Side-chain replacements in a minibinder against D,D-heptose 1,7-bisphosphate phosphatase

The target was D,D-heptose 1,7-bisphosphate phosphatase from Lachnospiraceae.

Target sequence: MKKAVFLDRDGTINVDHGYLYRREDFIYTEGAVEALRILEELGYLLIIVTNQSGIARGYYSEEDFEKLNRWMLRDLAQKGVRVAKTYFCPHYPQGRIERYAVECECRKPGTGMFRKAQKEWDLDMEQSFAVGDRLRDLSICYEYGVQGIWLGGDDTNRAGQGMVRPLWTAENLLQAAEKITLAIRR

Starting binder sequence: GEFMKEFMKRFFELASKATKEPEKIFMKMLFEFAAKYGLDGTPSEEVLKARDKFFELMEEIIEAESKR

In silico complex, binder last:
Amino acid sequence: MKKAVFLDRDGTINVDHGYLYRREDFIYTEGAVEALRILEELGYLLIIVTNQSGIARGYYSEEDFEKLNRWMLRDLAQKGVRVAKTYFCPHYPQGRIERYAVECECRKPGTGMFRKAQKEWDLDMEQSFAVGDRLRDLSICYEYGVQGIWLGGDDTNRAGQGMVRPLWTAENLLQAAEKITLAIRR
Amino acid sequence: GEFMKEFMKRFFELASKATKEPEKIFMKMLFEFAAKYGLDGTPSEEVLKARDKFFELMEEIIEAESKR
Repeated sequence: MKKAVFLDRDGTINVDHGYLYRREDFIYTEGAVEALRILEELGYLLIIVTNQSGIARGYYSEEDFEKLNRWMLRDLAQKGVRVAKTYFCPHYPQGRIERYAVECECRKPGTGMFRKAQKEWDLDMEQSFAVGDRLRDLSICYEYGVQGIWLGGDDTNRAGQGMVRPLWTAENLLQAAEKITLAIRR
Repeated sequence: GEFMKEFMKRFFELASKATKEPEKIFMKMLFEFAAKYGLDGTPSEEVLKARDKFFELMEEIIEAESKR
């Protein structure tokens, strides 16, 4: 079995502008590329899992999303980072676009995209992480033993006690990669 | 356990209705609840009442945000 890091895109890999679909608006978060290289060097498959409700809302199309994704994956590859797969959910029940205005199992906090990735890549979920800047990105950790890292800031760890295992915190993706590195070496 | 799984499922579902801003508050609430009551095992009546108040407060925060 393989191990993975499940990654949100907006607010984790790229700066979140709301409904980002244009290449010229895409900006990596500070340290993101370095973090991704670290995680790949540690032996993790990098798997993007992203809600894209802008499609259901009519702000951009699936083709717009796929075009940006292809550019991003190529850019990461040129920087030495290989993303194994991108999973996205185009749905939103209150969306304007009828075929996407549905309830589904894939829209996070639903776990459908994670479960599809588990089957397609034969993943060891207990050896895997999920990283995101929104709590909904981490829903998988309560059901399948995936360890979740919330990018809301390291200050939440100061209390120390009563942490809900398997949830961690970090300030950014680079610190998350550093914490994973330390956990493996001990 | 079953209590933890149902608690966390509702927690993530409610959190997804908010913007990013209150999520630090939600995480602090979660850590404090877990420290005081735990999420393991069969919940006492006290823990069930505390859970109800926990989610009522989450809903109040979400509602207050939607009015701003």

All structures and binding effects described here are model predictions, and experiments might show something different.

The first candidate combined Met8Asn and Phe26Leu in the binder. Met8, on the first helix, lay against the target's Tyr142 and Val164, while Phe26, on the second, grazed Leu135 (throughout, residues numbered above 68 are the target's and the rest the binder's). The candidate ranked far lower than the starting design, which remained the incumbent. No reliable complex was obtained. A polar amide probably suited the nonpolar surroundings of position 8 poorly, although the two replacements were not separated.

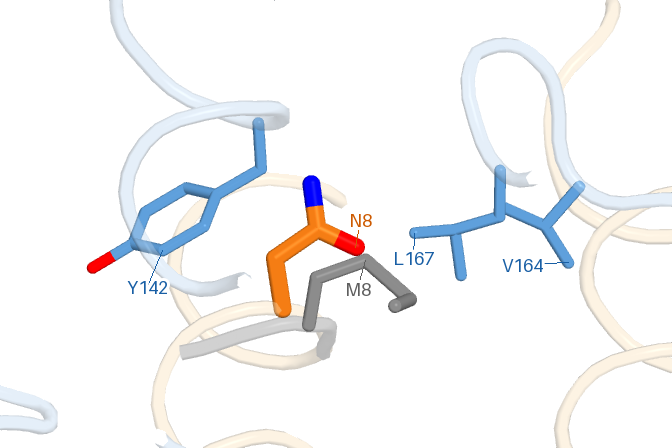
Met8Asn overlaid on the earlier pose near Tyr142, Val164 and Leu167, with the old side chain gray, the new one orange and target residues blue. Throughout, dashed lines are the polar contacts of just the one model drawn; the text counts only contacts that most of the models share.

Phe31Pro replaced a ring on the second helix that rested on Thr169. It was predicted to be strongly deleterious, and the binder could not be placed with confidence. Proline lacks the backbone NH that helical hydrogen bonding requires, so it may have distorted the helix as well as removing the aromatic contact.

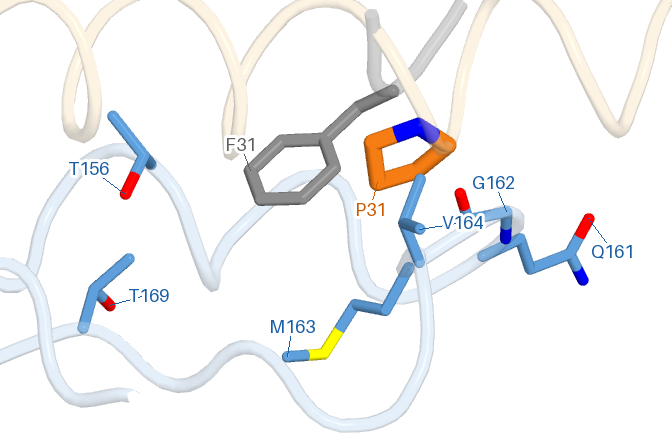
Phe31Pro overlaid on the earlier pose near Thr156, Met163 and Thr169.

Lys5Arg was paired with Met27Ile. Lys5 only brushed Tyr142, whereas Met27, on the second helix, contacted Leu135, Trp150 and Leu167. The pair was predicted to improve binding and became the incumbent. Arg5 remained marginal, while Ile27 kept the methionine's partners and added Thr156. Contacts of Met8 with Tyr142, Lys20 with Asp133 and Leu39 with Val164 lapsed. A less flexible hydrophobic side chain may have suited position 27, but neither replacement was tested alone.

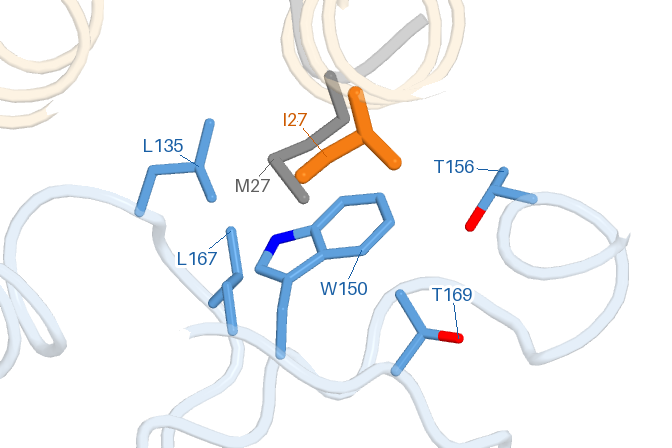
Met27Ile beside Leu135, Trp150, Thr156 and Leu167.

Thr19Ile altered a residue in the loop between these helices that scarcely reached Arg134. The result was far inferior by the score, with no dependable binding mode. So faint a contact did not explain the loss; the threonine may have helped to shape the loop.

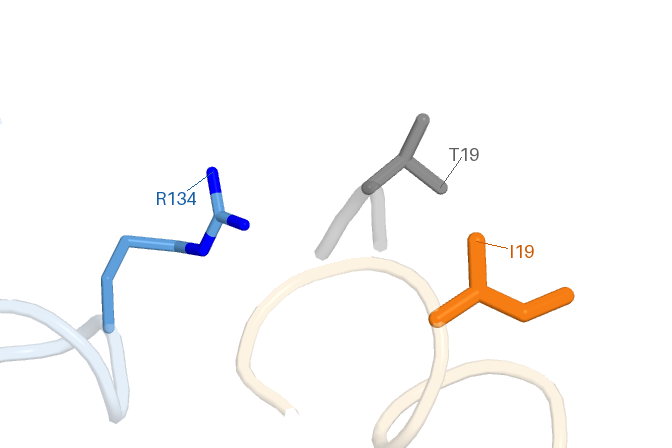
Thr19Ile overlaid on the earlier pose beside Arg134.

Glu23Arg, Lys24Arg and Leu30Arg came together on the second helix. Glu23 lay against Arg134, Leu135 and Trp150, forming a salt bridge with Arg134 and hydrogen bonds to the Leu135 backbone and Trp150. Lys24 rested on Trp150, and Leu30 skimmed Leu167. This combination was expected to hurt badly and gave no convincing complex. Charge reversal opposite Arg134 was a plausible cause, though the other arginines may have contributed.

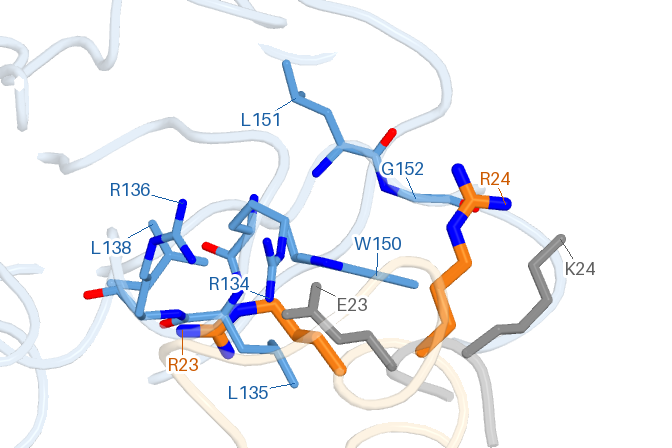
Glu23Arg and Lys24Arg overlaid on the earlier pose near Arg134, Leu135 and Trp150.

Another candidate carried Gly1Asn, Phe31Tyr and Glu32Asp. In the incumbent, Phe31 touched Thr156, Met163 and Thr169, while Gly1 and Glu32 had no consistent partner. It ranked higher, and all three replacements were carried forward. Tyr31 contacted Asp155 and hydrogen-bonded to the Leu167 backbone, Asp32 formed a salt bridge with Arg158, and Asn1 stayed uninvolved. Phe26 also settled against Leu135, and Leu39 against Pro166. The new polar links plausibly secured the second helix, though their individual worth was unresolved.

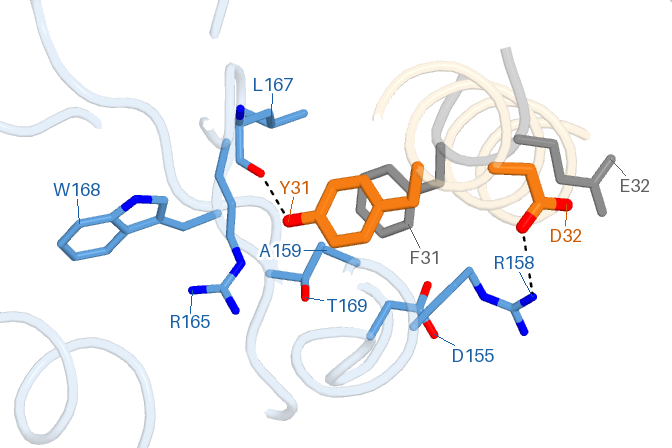
Phe31Tyr and Glu32Asp near Asp155, Arg158, Leu167 and Thr169.

Lys9Arg exchanged a first-helix residue lying against Tyr142. It was predicted to be neutral and was not retained. Arginine made the same contact, suggesting that either long, basic side chain could serve.

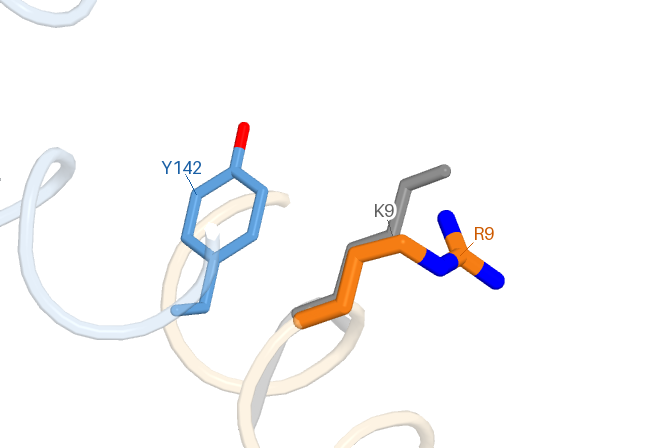
Lys9Arg beside Tyr142.

Ala15Tyr and Glu23Ser changed the small first-helix residue touching Leu135 and the glutamate bonded to Arg134, Leu135 and Trp150. Together they were predicted to impair binding severely, and the binder's position became uncertain. Tyrosine may have been too bulky for the space beside Leu135, and serine too short and uncharged to replace the glutamate.

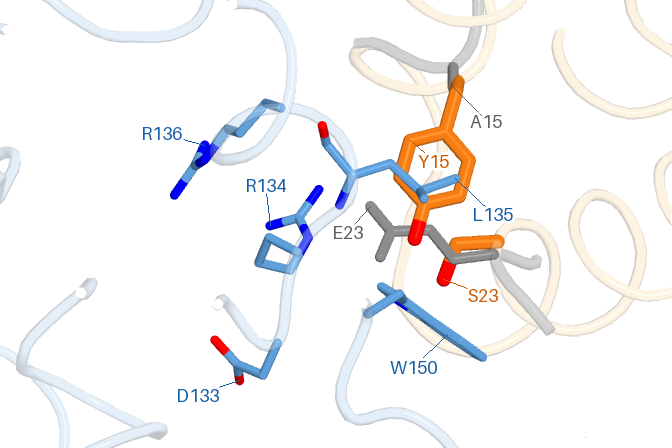
Glu23Ser and Ala15Tyr overlaid on the earlier pose near Arg134, Leu135 and Trp150.

Glu23Gln removed the charge facing Arg134, while Lys24Trp enlarged the neighbor resting on Trp150. This candidate was inferior by the score and was set aside. Gln23 kept the packing and the bond to the Leu135 backbone, but lost the salt bridge and the bond to Trp150. The backbone bond from Ala18 to Arg134 also disappeared. Trp24 additionally reached Asp155, Arg158 and Ala159, yet the broader contact apparently did not compensate.

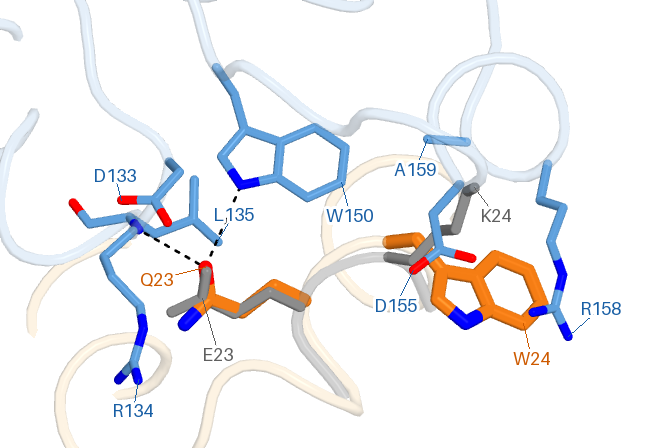
Glu23Gln and Lys24Trp near Arg134, Leu135, Trp150 and Arg158.

Phe12Gly, Ala35Trp and Leu39Phe were introduced together. Phe12, on the first helix, covered Leu135, Leu138, Cys141, Tyr142 and Leu167; Ala35 met Ala159, and the loop residue Leu39 met Pro166. The candidate ranked far lower, without a credible pose. Glycine probably left the hydrophobic patch uncovered and weakened the helix, while the larger rings may have caused crowding.

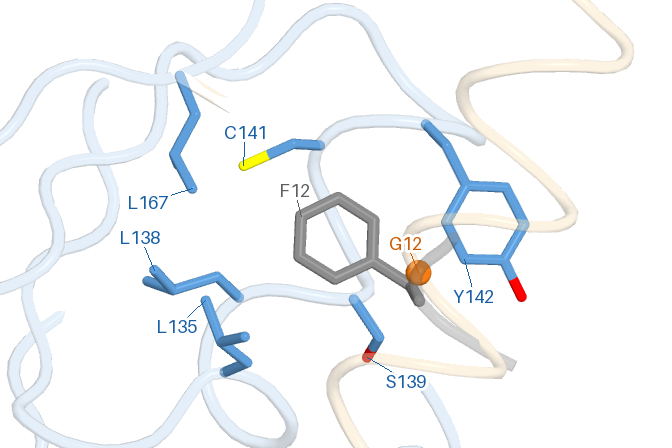
Phe12Gly overlaid on the earlier pose near Leu135, Leu138, Cys141 and Tyr142.

Ile27Leu, Ala35Val and Asp40Ser affected residues that touched Trp150, touched Ala159 and barely reached Val164, respectively. The set was predicted to be highly deleterious, and no trustworthy arrangement emerged. The former contacts offered no clear explanation for so large an effect from modest chemical changes.

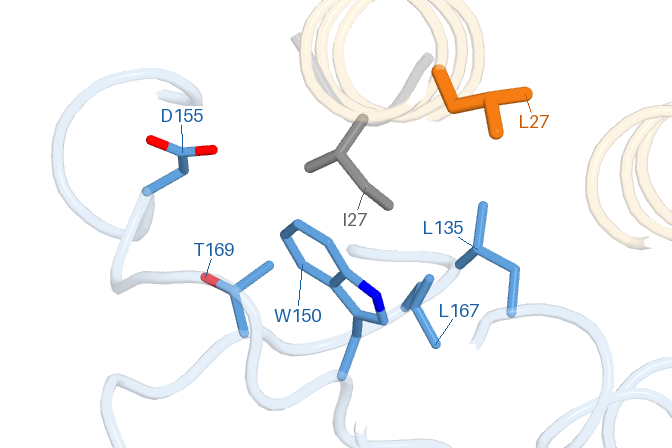
Ile27Leu overlaid on the earlier pose near Leu135, Trp150 and Leu167.

Ala18Gln accompanied Ile27Met, a reversion. The loop residue Ala18 bonded to Arg134 through its backbone, and Ile27 lay on Trp150. The pair was expected to hurt considerably. Gln18 preserved the bond and Met27 regained Leu135 and Leu167, but Phe26 lost Leu135 and Tyr31 lost Asp155. The result was consistent with a preference for isoleucine at position 27, although the glutamine could equally have been responsible.

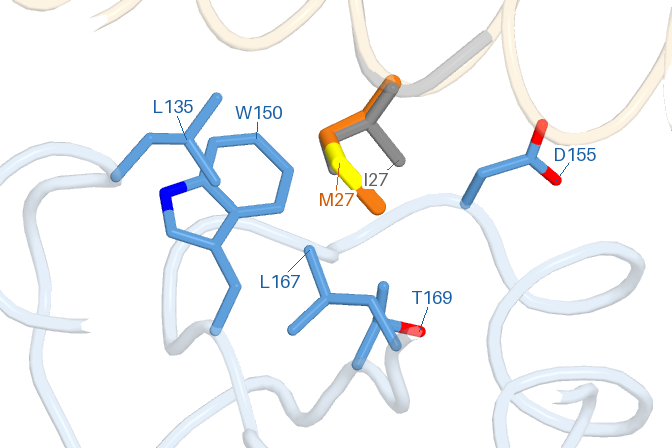
Ile27Met beside Leu135, Trp150 and Leu167.

Met8Phe, Ser16Val and Glu23Asn replaced residues that contacted Pro166, Pro109 and the Arg134, Leu135 and Trp150 cluster, respectively. By the score, the candidate was far inferior. With no reliable complex to inspect, disruption of the glutamate's bonds was a likely but unproven contributor.

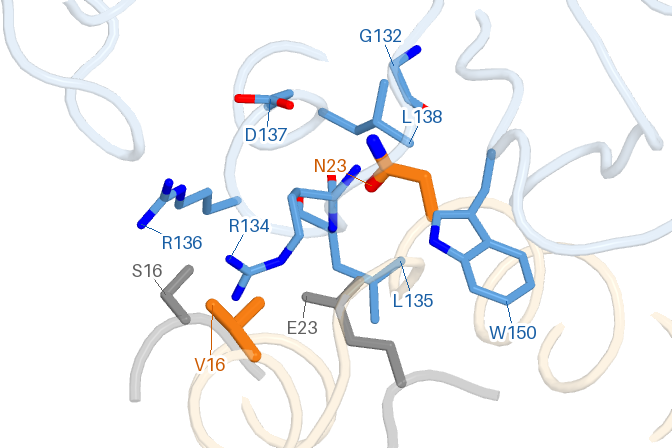
Glu23Asn and Ser16Val overlaid on the earlier pose near Arg134, Leu135, Arg136 and Trp150.

Glu23Asn was then examined alone, again replacing the glutamate that bridged to Arg134 and bonded to Leu135 and Trp150. It was predicted to impair binding greatly. Asn23 still touched Leu135 and Trp150 but made none of those polar links, and Ala18 and Lys20 both lost their hold on Arg134. The glutamate's reach and charge therefore appeared to organize the adjoining loop contacts too.

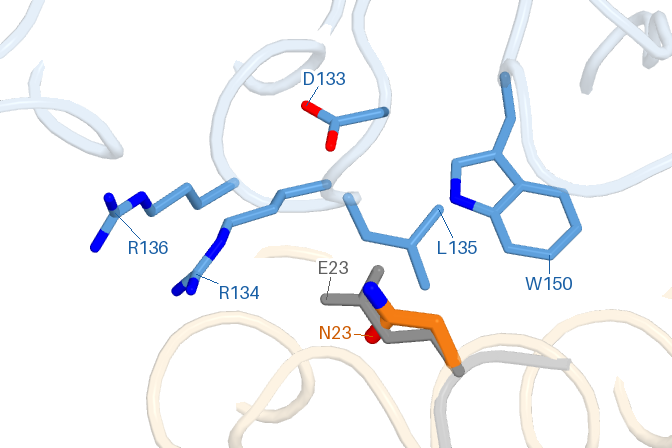
Glu23Asn beside Arg134, Leu135 and Trp150.

Phe12Ile reduced the side chain spanning Leu135, Leu138, Cys141, Tyr142 and Leu167. It was predicted to be beneficial and gave a new incumbent. Ile12 covered a narrower patch of Leu135, Ser139 and Tyr142, and Phe26 no longer packed against Leu135. The contacts alone did not account for the gain; a compact hydrophobic group may have let the first helix sit more comfortably.

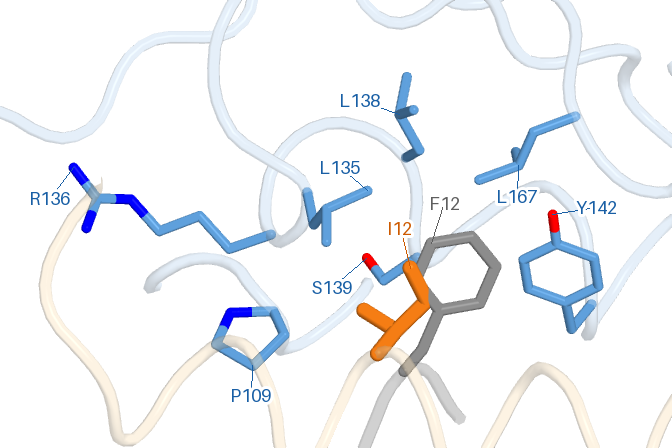
Phe12Ile among Leu135, Leu138, Ser139 and Tyr142.

Ile12Phe was combined with Tyr31Pro. Ile12 touched Leu135, Ser139 and Tyr142, while Tyr31 now lay on Arg165 and Thr169 and bonded to the Leu167 backbone. The candidate ranked far lower. Phe12 added Leu138, but Pro31 had no stable partner, and the bond from Glu23 to Trp150 was lost. Both replacements probably contributed, since each residue had been disfavored in an earlier single comparison.

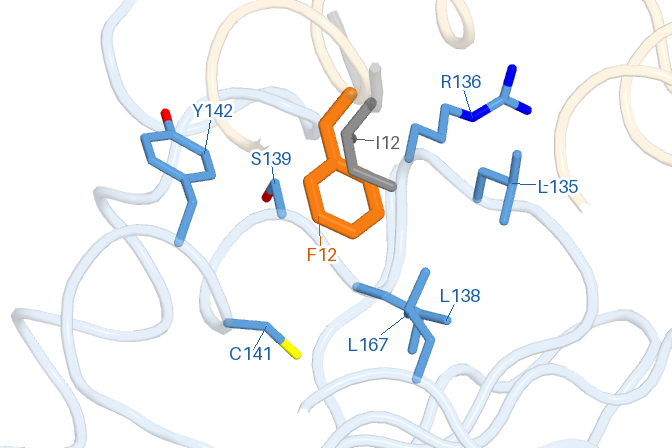
Ile12Phe among Leu135, Leu138, Ser139 and Tyr142.

Met8Ile, Lys9Arg and Ile12Met all fell on the first helix. Met8 contacted Tyr142, Pro166 and Leu167, Lys9 grazed Tyr142, and Ile12 met Leu135, Ser139 and Tyr142. They were expected to hurt substantially and were discarded. Ile8 retained only Pro166, Arg9 lay against Tyr142, and Met12 traded Ser139 for Leu138. Because Lys9Arg alone had been predicted to be neutral, lost reach at position 8 or altered shape at position 12 seemed the likelier cause.

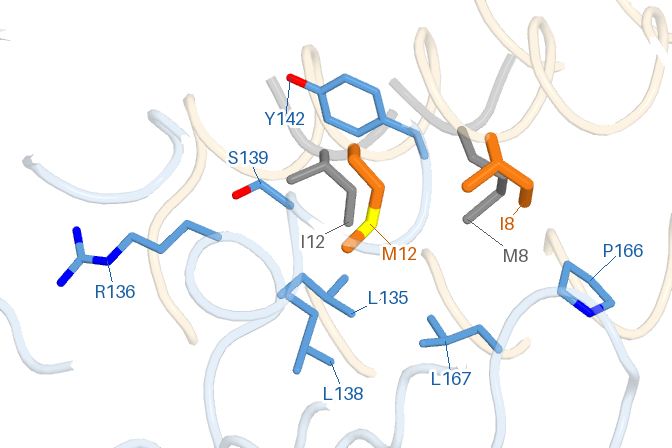
Ile12Met and Met8Ile near Leu135, Tyr142, Pro166 and Leu167.

The best design was thus the Phe12Ile candidate, which also carried Gly1Asn, Lys5Arg, Met27Ile, Phe31Tyr and Glu32Asp. It ranked far higher than the starting design, and its interface was modelled with confidence.

Final binder sequence: NEFMREFMKRFIELASKATKEPEKIFIKMLYDFAAKYGLDGTPSEEVLKARDKFFELMEEIIEAESKR

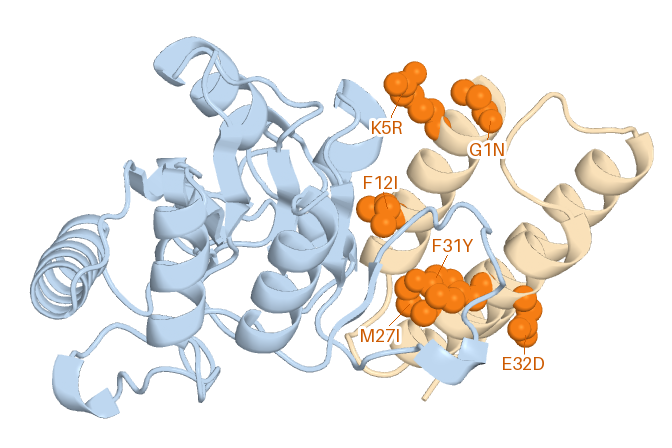
The final complex, with the target pale blue, the binder pale orange and side chains that differ from the start as orange spheres.

The predictions favored a binder that surrounded the target's Leu135 with nonpolar side chains: Phe11, Ile12, Ala15 and Ile27, the last also touching Trp150. Isoleucine outranked phenylalanine at position 12 despite covering less of the target. Glutamate was preferred at position 23, where it could pair with Arg134 and hydrogen-bond to the Leu135 backbone and Trp150, beside the loop contacts of Ala18 with Arg134 and Lys20 with Asp133. Evidence from combined replacements also supported a long, flexible Met8 spanning Tyr142, Pro166 and Leu167, a Tyr31 bonding to the Leu167 backbone, and an Asp32 facing Arg158. Position 9 accepted lysine or arginine.

The predictions most clearly disfavored proline at position 31, isoleucine at position 19 and asparagine at position 23, and every other candidate lacking Glu23 also ranked lower. Glycine at position 12 and larger side chains at positions 15 and 35 warranted caution, although they were seen only alongside other replacements.